Engineer: The target is a phosphoribosyl-AMP cyclohydrolase from an Altiarchaeales archaeon: MLKKRKIDNFDLYTVIAQDYKTNEILMVAYANDEAIIKTYETGKVYYFSTSRKQLWLKGETSGHFQYVKEIYIDCDGDVILYKIEQIGAACHTGNRSCFFRKIE

The starting antibody Fv is: VH: QVHLQQSGAELLRPGTSVKMSCKASGYTYFRNYIGWTKQRPGHGLEWIGDIDLDNGDTNYNEKFKGKATLTADKSSSTAYMQFSSLTSEDSAIYYCARVLRIGFMGAFPMYWGQGTSVTVSS VL: DIILTQDELSNPVTSGESVSISCRSSKSIVYSNGNTYLNWFLQRPGQSPQLLIYLVSTRFSGVSDRFSGSGSGTDFTLEISRVKAEDVGVYYCQQYYNYPITFGGGTKLEIK

The predicted pose of the binder on its target:
């Protein structure tokens, strides 16, 4: 069963996006029920933006869409894993993955 | 391009049984749930139950337990519904649907088959 | 079981008018996560049902913005603006929070 967490006063699921071929972790974001249903409906990943307080179609502006291949939940049901085909860069910085900065 | 193709119309006698099919095709992102709904004129839509095509797990409306049996063939992506001991009350159109079922949400029929007409007459 | 009650429309609707279709739940549909799990479907004559709106107010892909849903608790409304001939059919609400999932009795929309 999926569990929501309170994030910026919204009840949201945590979502990890992973490249379905390479298994590279691309980004982490949040989703409400609407975002999950839209993702299922369209095959394109939607998130929920807490800063804009609205649904977010990943890649709508950039063309860098994420196409869902598989969906998993973690053992506690509070994190969703999307295995996706990532068009272009996942990160707004232009990097393929948002996890490009190593901490020493 | 989710598609659900249901088996053809059935004309049956009371006391017999019927088994109808629903073949699912098209892209799927995760679990394949097929839900079944009964529609009789004047009685609206009535949920019968759903089945997970991948592992065969079922969930029934209590009203249809013992009457309806849901089965699945994963290799052909086909769900089956069998009704036993048919009566005139079973004359209806039966729809299958590709449903979303996530956590605490119940069956959420997003895409529907064309329906199978069942007529039970003496 | 949760019973959903839909009223009949008293008369056929004039093309171009707006119409409201009601759905009332026998029990409050509980928000444990900030949402209410209520859908609207249209069944056109001779066709299978099609999803219009989910989560009370979210339009399904391809559905015209002439359709809008609202409501909370036990009272829900589907609004159809500028009604067209293609809107003719029976509208069903559906709850999917508690098993067994249930549908309303349907509201027939006709155009004069």
């Amino acid at each position: 069963m999926l569990k929501k967490r309170k994030i910026d006063n919204f009840d949201l699921y945590t979502v990890i996006a992973q490249d379905y071929k390479t298994n590279e972790i691309l980004m982490v974001a949040y989703a409400n029920d609407e975002a999950i249903i839209k993702t299922y409906e369209t095959g394109k990943v939607y998130y929920f933006s807490t800063s804009r307080k609205q649904l977010w179609l990943k890649g709508e502006t950039s063309g860098h869409f994420q196409y869902v291949k598989e969906i998993y939940i973690d053992c506690d049901g509070d994190v969703i894993l999307y295995k996706i085909e990532q068009i272009g860069a996942a990160c707004h910085t232009g990097n393929r993955s948002c996890f490009f900065r190593k901490i020493e | 391009q989710v598609h659900l193709q249901q088996s053809g119309a059935e004309l049956l006698r009371p006391g017999t049984s019927v088994k109808m099919s629903c073949k699912a095709s098209g892209y799927t992102y995760f679990r394949n749930y097929i839900g079944w709904t009964k529609q009789r004129p004047g009685h609206g839509l009535e949920w019968i139950g759903d089945i997970d095509l991948d592992n065969g797990d079922t969930n029934y409306n209590e009203k249809f337990k013992g009457k309806a049996t849901l089965t699945a063939d994963k290799s052909s992506s086909t769900a089956y519904m069998q009704f036993s001991s048919l009566t005139s009350e079973d004359s209806a159109i039966y729809y299958c649907a590709r449903v979303l079922r996530i956590g605490f949400m119940g069956a959420f029929p997003m895409y529907w088959g064309q329906g199978t007409s069942v007529t039970v007459s003496s | 079981d949760i019973i959903l009650t839909q009223d009949e429309l008293s008369n056929p609707v004039t093309s171009g008018e707006s119409v409201s279709i009601s759905c009332r739940s026998s029990k409050s549909i509980v928000y444990s996560n900030g949402n209410t799990y209520l859908n609207w479907f249209l069944q056109r004559p001779g066709q299978s049902p099609q999803l219009l709106i989910y989560l009370v107010s979210t339009r399904f892909s391809g559905v015209s913005d002439r359709f809008s849903g609202s409501g909370s608790g036990t009272d829900f409304t589907l609004e159809i603006s500028r009604v067209k001939a293609e809107d003719v059919g029976v509208y069903y609400c559906q709850q999917y929070y508690n098993y067994p999932i249930t549908f309303g009795g349907g509201t027939k929309l006709e155009i004069k």

Where do they meet?

Analyst: Mainly along the target helix bearing Asp33, Glu34, Ile37, Tyr40 and Glu41. CDR-H3 covers Ile37 and Tyr40, the light chain faces the acidic residues, and CDR-H1 reaches Val68, Lys69 and Ile71. Antibody residues carry H: or L:, target residues have no prefix, and numbering is sequential along each chain. All structures, and all judgments of whether binding rises, falls or holds, are computed rather than measured.

Engineer: H:Leu100 packs against Ile37 and Tyr40, and L:Thr58 against Glu34. Does H:Leu100→Asp/L:Thr58→Arg weaken or strengthen the predicted association?

Analyst: It weakens it greatly, and no reliable pose emerges. Putting a carboxylate against a hydrophobic patch is probably costly, though the arginine may contribute. The starting design remains the reference, our best so far.

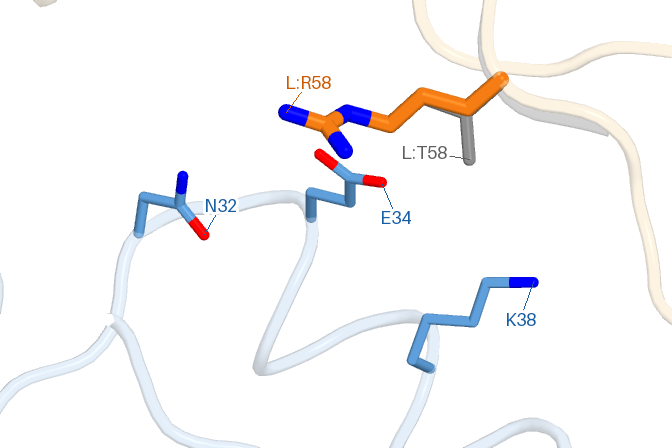
L:Thr58→Arg, overlaid on the earlier pose near Glu34 and Lys38, with the old side chain gray, the new one orange and target residues blue. The close-ups each come from a single predicted structure, whose polar contacts are dashed; the text goes by what most predictions agree on, which may be fewer bonds.

Engineer: H:Ile102 grazes Leu2 and Ile36, H:Met110 lies against Tyr40 and Glu41, and L:Ser61 hydrogen-bonds to Glu41. After H:Ile102→Val/H:Met110→Leu/L:Ser61→Ile, does predicted binding go down?

Analyst: Yes, it does, and the pose is uncertain. Shorter heavy-chain side chains or the lost hydroxyl could be responsible, but this design cannot separate them.

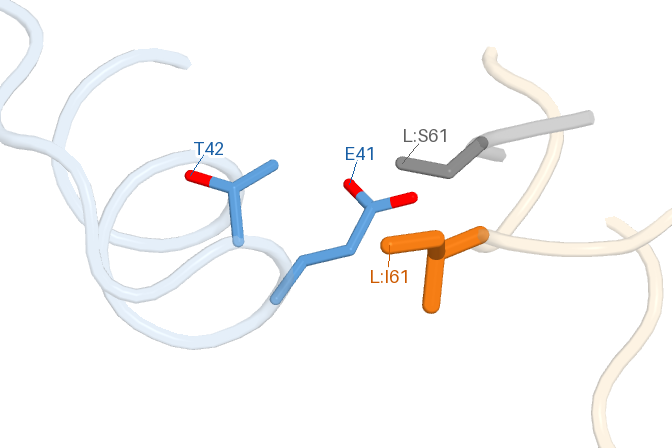
L:Ser61→Ile beside Glu41 and Thr42.

Engineer: H:Tyr111 only brushes Glu41. Does H:Tyr111→Arg improve affinity in the model?

Analyst: No, predicted affinity drops. The arginine finds no lasting partner despite the nearby acid, and H:Leu100 loses Ile37. The ring may help support CDR-H3.

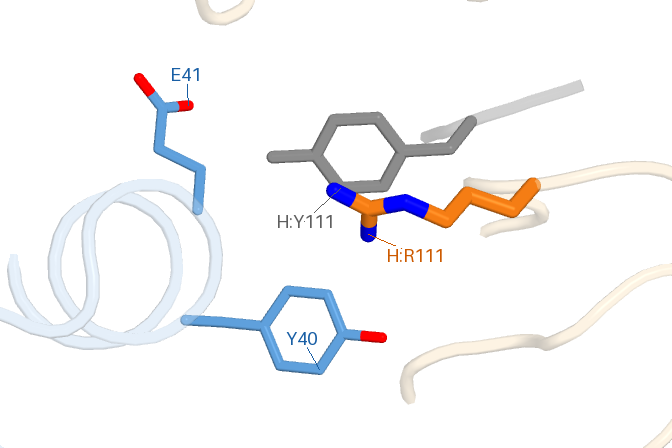
H:Tyr111→Arg near Tyr40 and Glu41.

Engineer: H:Arg98 has marginal contact with Tyr40, while L:Thr58 rests on Glu34. Is H:Arg98→Ser/L:Thr58→Val expected to weaken or strengthen the association?

Analyst: To strengthen it, so this becomes the reference. H:Ser98 hydrogen-bonds to Tyr40 and L:Val58 retains the Glu34 contact, although H:Met110 loses Glu41. A small polar group may fit beside Tyr40 better than a long charged one, but the credit belongs to the pair.

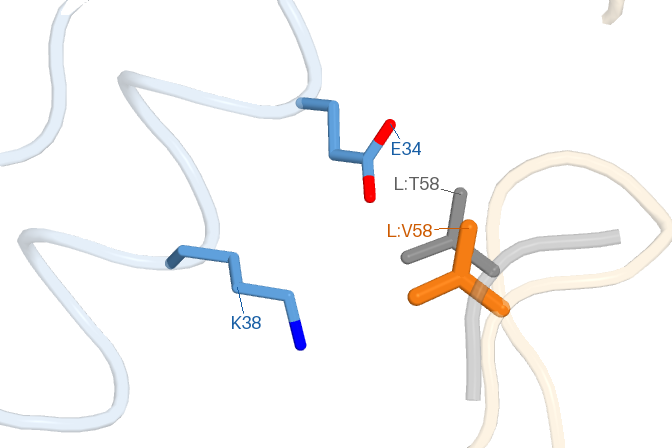
L:Thr58→Val beside Glu34 and Lys38.

Engineer: Back to H:Tyr111, at the fringe of Glu41. Does H:Tyr111→Trp lower predicted binding?

Analyst: No, it stays about level, and the reference is unchanged. Tryptophan packs against Tyr40 and Glu41, and other CDR-H3 residues gain contacts, but H:Tyr29 loses Tyr40. Considering the arginine result too, this position seems to prefer a ring without rewarding a bigger one.

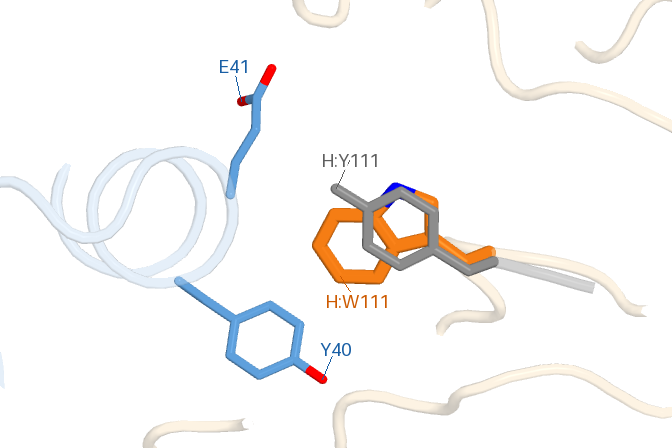
H:Tyr111→Trp beside Tyr40 and Glu41.

Engineer: Framework residue L:Tyr54 lies against Ile37 and hydrogen-bonds to Glu41. Does L:Tyr54→Asn improve computed affinity?

Analyst: No, it drops sharply, leaving no dependable pose. Asparagine can form hydrogen bonds, but it probably lacks the reach and the flat surface needed to cover Ile37.

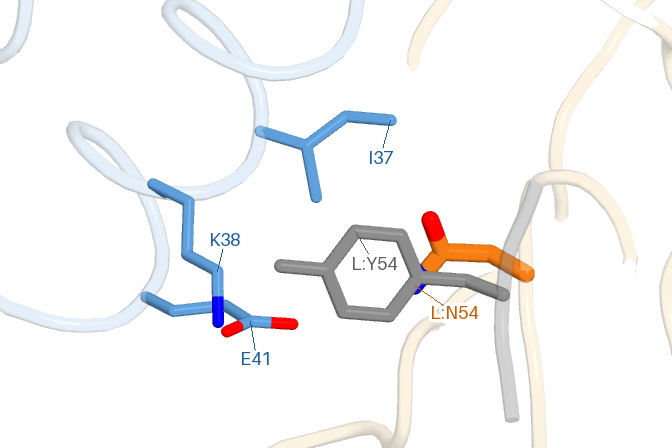
L:Tyr54→Asn near Ile37, Lys38 and Glu41.

Engineer: H:Leu100, H:Phe108 and L:Leu55 all touch Ile37, with the leucines also meeting Tyr40 and Glu34, respectively. Which way does H:Leu100→Val/H:Phe108→His/L:Leu55→Pro move the predicted association?

Analyst: It becomes much weaker, with no convincing placement. Together these substitutions probably thin the hydrophobic cover around Ile37, and proline may distort CDR-L2. Their separate costs are unknown.

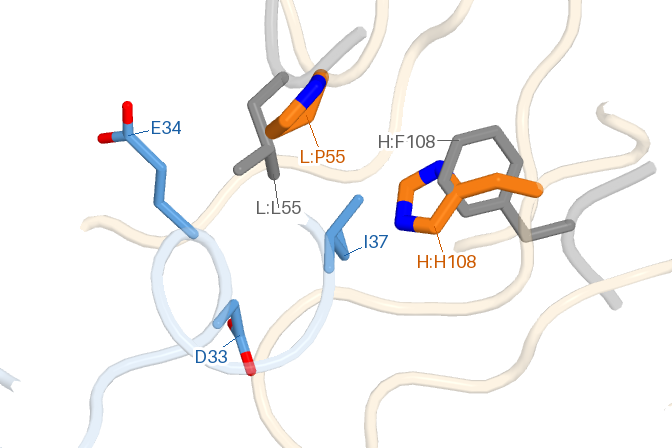
L:Leu55→Pro/H:Phe108→His, overlaid on the earlier pose near Asp33, Glu34 and Ile37.

Engineer: In the reference, H:Tyr27 hydrogen-bonds to the Lys69 backbone. Does predicted binding fall with H:Tyr27→Arg?

Analyst: No, it rises instead, and the arginine is carried forward. It bonds to the backbone of Glu41 and Thr42, while H:Tyr29 loses Gly43 and H:Phe30 loses Ile71. Exposed carbonyls at a helix's end suit a positive hydrogen-bond donor, which plausibly explains the gain.

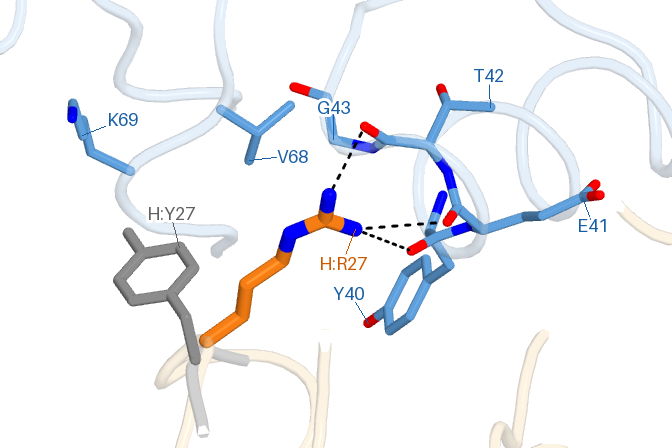
H:Tyr27→Arg with Glu41, Thr42 and Lys69.

Engineer: H:Phe108 sits against Ile37, which L:Tyr96 just skims. Does H:Phe108→Tyr/L:Tyr96→Asn improve modelled affinity?

Analyst: No, it declines. H:Tyr108 keeps Ile37, but L:Asn96 has no stable target contact. CDR-H1 gains some packing, yet H:Arg27 loses Thr42, H:Tyr29 loses Tyr40 and L:Tyr37 stops packing against Asp33. Either substitution might be unsettling its neighbours.

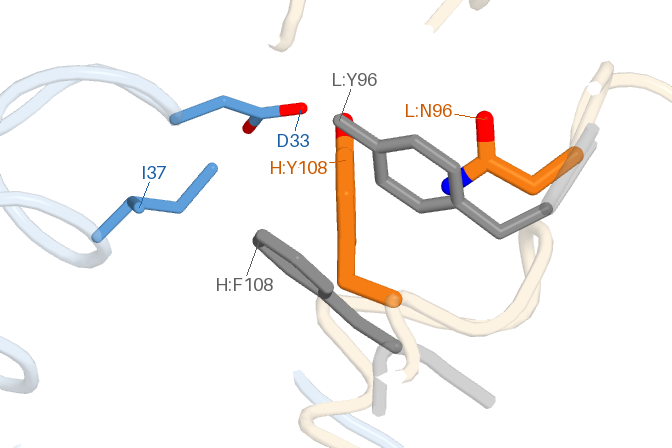
H:Phe108→Tyr/L:Tyr96→Asn near Asp33 and Ile37.

Engineer: H:Tyr29 now touches Tyr40, Val68 and Ile71, H:Phe104 has no persistent contact, and L:Ser61 bonds to Glu41 through side chain and backbone. Does H:Tyr29→Trp/H:Phe104→Glu/L:Ser61→Ile weaken or strengthen the predicted association?

Analyst: It strengthens it, giving a new reference. H:Trp29 keeps the old contacts and adds Gly43 and Lys69, while H:Glu104 forms a salt bridge with Lys4. L:Ile61 retains the backbone bond and packing at Glu41, so the hydroxyl is dispensable here. Broader aromatic coverage and charge pairing are both plausible contributors, but neither is isolated.

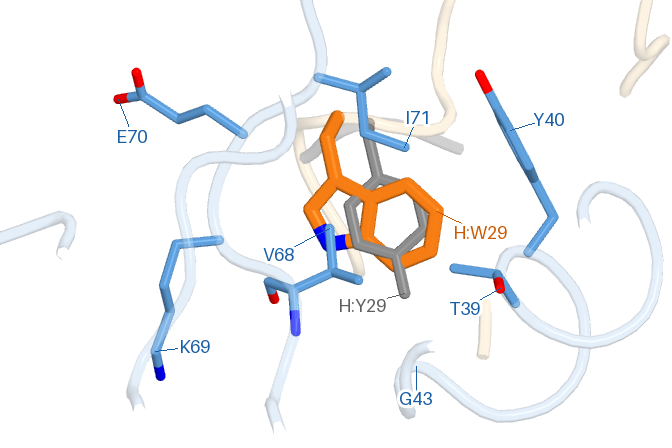
H:Tyr29→Trp among Tyr40, Gly43, Val68, Lys69 and Ile71.

Engineer: H:Arg27 now bonds to the backbone of Tyr40 and Thr42, and H:Phe108 still meets Ile37. After H:Arg27→Tyr/H:Phe108→Tyr, does predicted binding go down?

Analyst: Yes, steeply. H:Tyr27 holds no steady contact. H:Tyr108 keeps Ile37 and bonds to Asp33, but the Lys4 salt bridge goes, as does H:Met105's packing against Asp33 and Ile37. Losing the arginine probably matters, given its earlier gain, though H:Tyr108 has now appeared in two poorer designs.

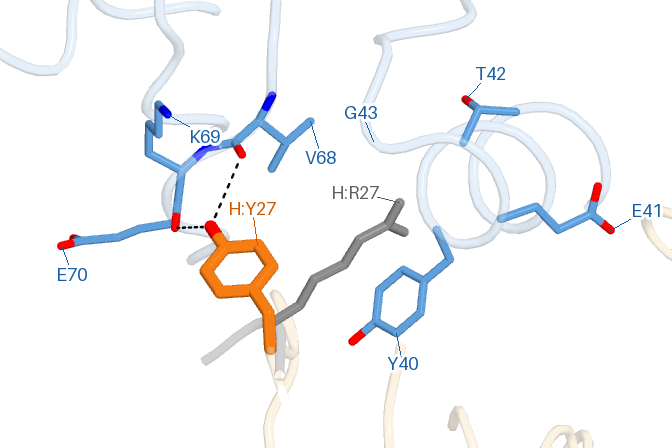
H:Arg27→Tyr near Tyr40, Glu41 and Thr42.

Engineer: L:Phe60 rests against Glu41. Is L:Phe60→Met predicted to improve affinity?

Analyst: No, it is roughly steady, so phenylalanine stays. Methionine packs there too, suggesting that a ring is optional. H:Met110 regains Glu41 and the L:Arg59 backbone bonds to Lys38, perhaps offsetting the loss of the Lys4 salt bridge and L:Tyr54's bond to Glu41.

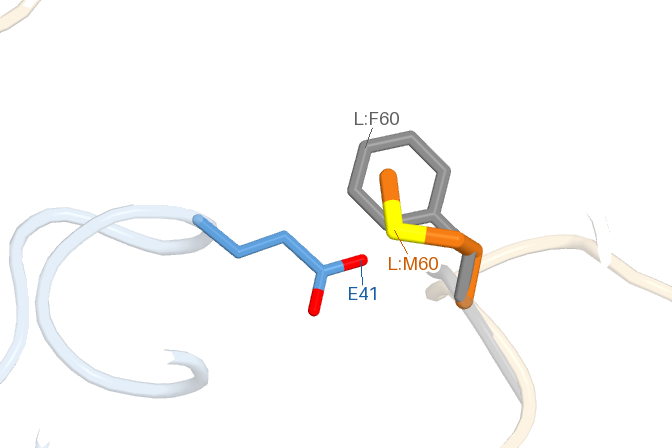
L:Phe60→Met beside Glu41.

Engineer: H:Gly103 makes only glancing contact with Met1, Leu2 and Tyr13. Does H:Gly103→Leu weaken or strengthen the modelled association?

Analyst: It weakens it greatly. Leucine does pack against Asp33, Ile36 and Ile37, so the contacts do not explain the result. CDR-H3 may need glycine's small size or backbone freedom.

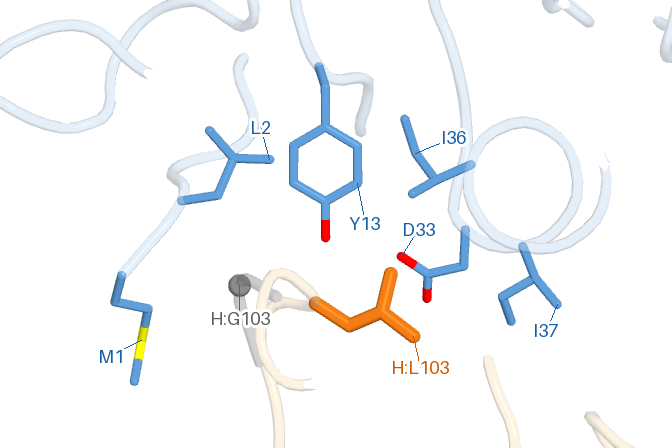
H:Gly103→Leu with Leu2, Asp33, Ile36 and Ile37.

Engineer: H:Arg27 holds the helix end, H:Gly103 skims the target's N-terminus and L:Phe60 touches Glu41. Does combining H:Arg27→Tyr/H:Gly103→Leu/L:Phe60→Met lower predicted binding?

Analyst: Yes, by a wide margin. The pose shifts, H:Tyr27 lacks a stable partner, H:Leu103 meets Leu2 and Ile36, and the Lys4 salt bridge disappears. L:Met60 stays on Glu41. Since it was neutral alone, the heavy-chain substitutions are the likelier causes.

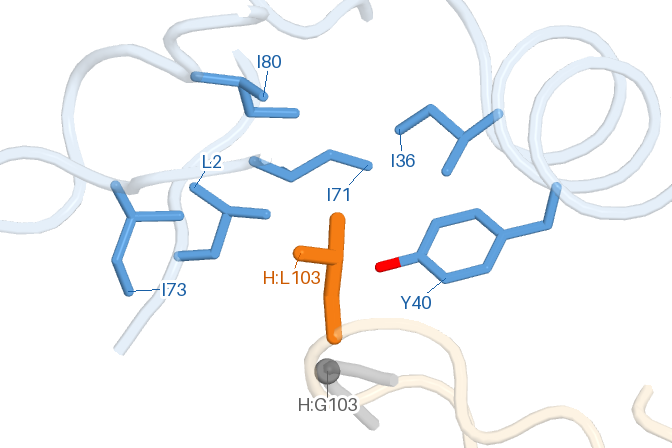
H:Gly103→Leu near Leu2, Ile36 and Tyr40, with the old binder overlaid on the new pose.

Engineer: H:Met105 lies across Asp33 and Ile37. Does H:Met105→Lys improve predicted affinity?

Analyst: No, it falls sharply. Lysine makes no lasting contact, even with Asp33, and both the Lys4 salt bridge and L:Ile61's backbone bond to Glu41 are lost. This spot probably needs an uncharged side chain that can lie against Ile37.

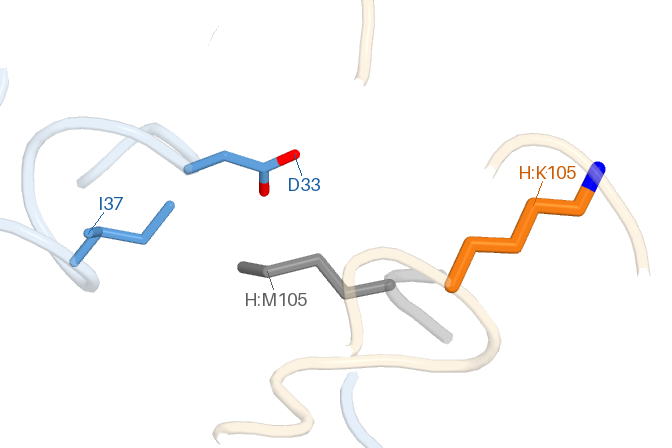
H:Met105→Lys near Asp33 and Ile37.

Engineer: Which design is best overall?

Analyst: The one carrying H:Tyr27→Arg/H:Tyr29→Trp/H:Arg98→Ser/H:Phe104→Glu/L:Thr58→Val/L:Ser61→Ile. It is predicted to bind far better than the start, with moderate confidence in the interface. Its sequence is: VH: QVHLQQSGAELLRPGTSVKMSCKASGRTWFRNYIGWTKQRPGHGLEWIGDIDLDNGDTNYNEKFKGKATLTADKSSSTAYMQFSSLTSEDSAIYYCASVLRIGEMGAFPMYWGQGTSVTVSS VL: DIILTQDELSNPVTSGESVSISCRSSKSIVYSNGNTYLNWFLQRPGQSPQLLIYLVSVRFIGVSDRFSGSGSGTDFTLEISRVKAEDVGVYYCQQYYNYPITFGGGTKLEIK

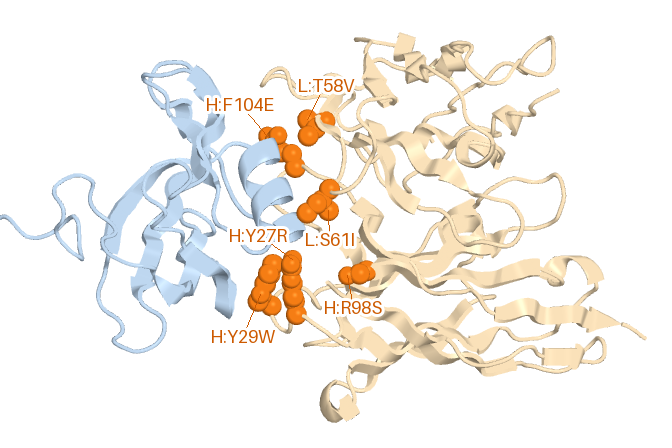
The whole final complex, with the target pale blue, the binder pale orange and side chains that differ from the start as orange spheres.

Engineer: What does this target want from a binder?

Analyst: The predictions favor hydrophobic cover over Ile37 and Tyr40, supplied by L:Tyr54, L:Leu55, H:Leu100, H:Met105 and H:Phe108. Around it, they favor H:Arg27 donating hydrogen bonds to the helix end, and the best design keeps L:Asn35 and L:Tyr37 bonded to Asp33. H:Trp29 spanning Tyr40 to Ile71, H:Glu104 facing Lys4, and the H:Ser98 and L:Val58 pair are favored too, though only as parts of combinations.

Position H:111 accepts tyrosine or tryptophan, and L:60 phenylalanine or methionine. The predictions argue against shrinking the side chains around Ile37, adding bulk at H:Gly103, or placing positive charges at H:105 or H:111 merely because an acid is nearby. Extra contacts alone do not guarantee better predicted binding.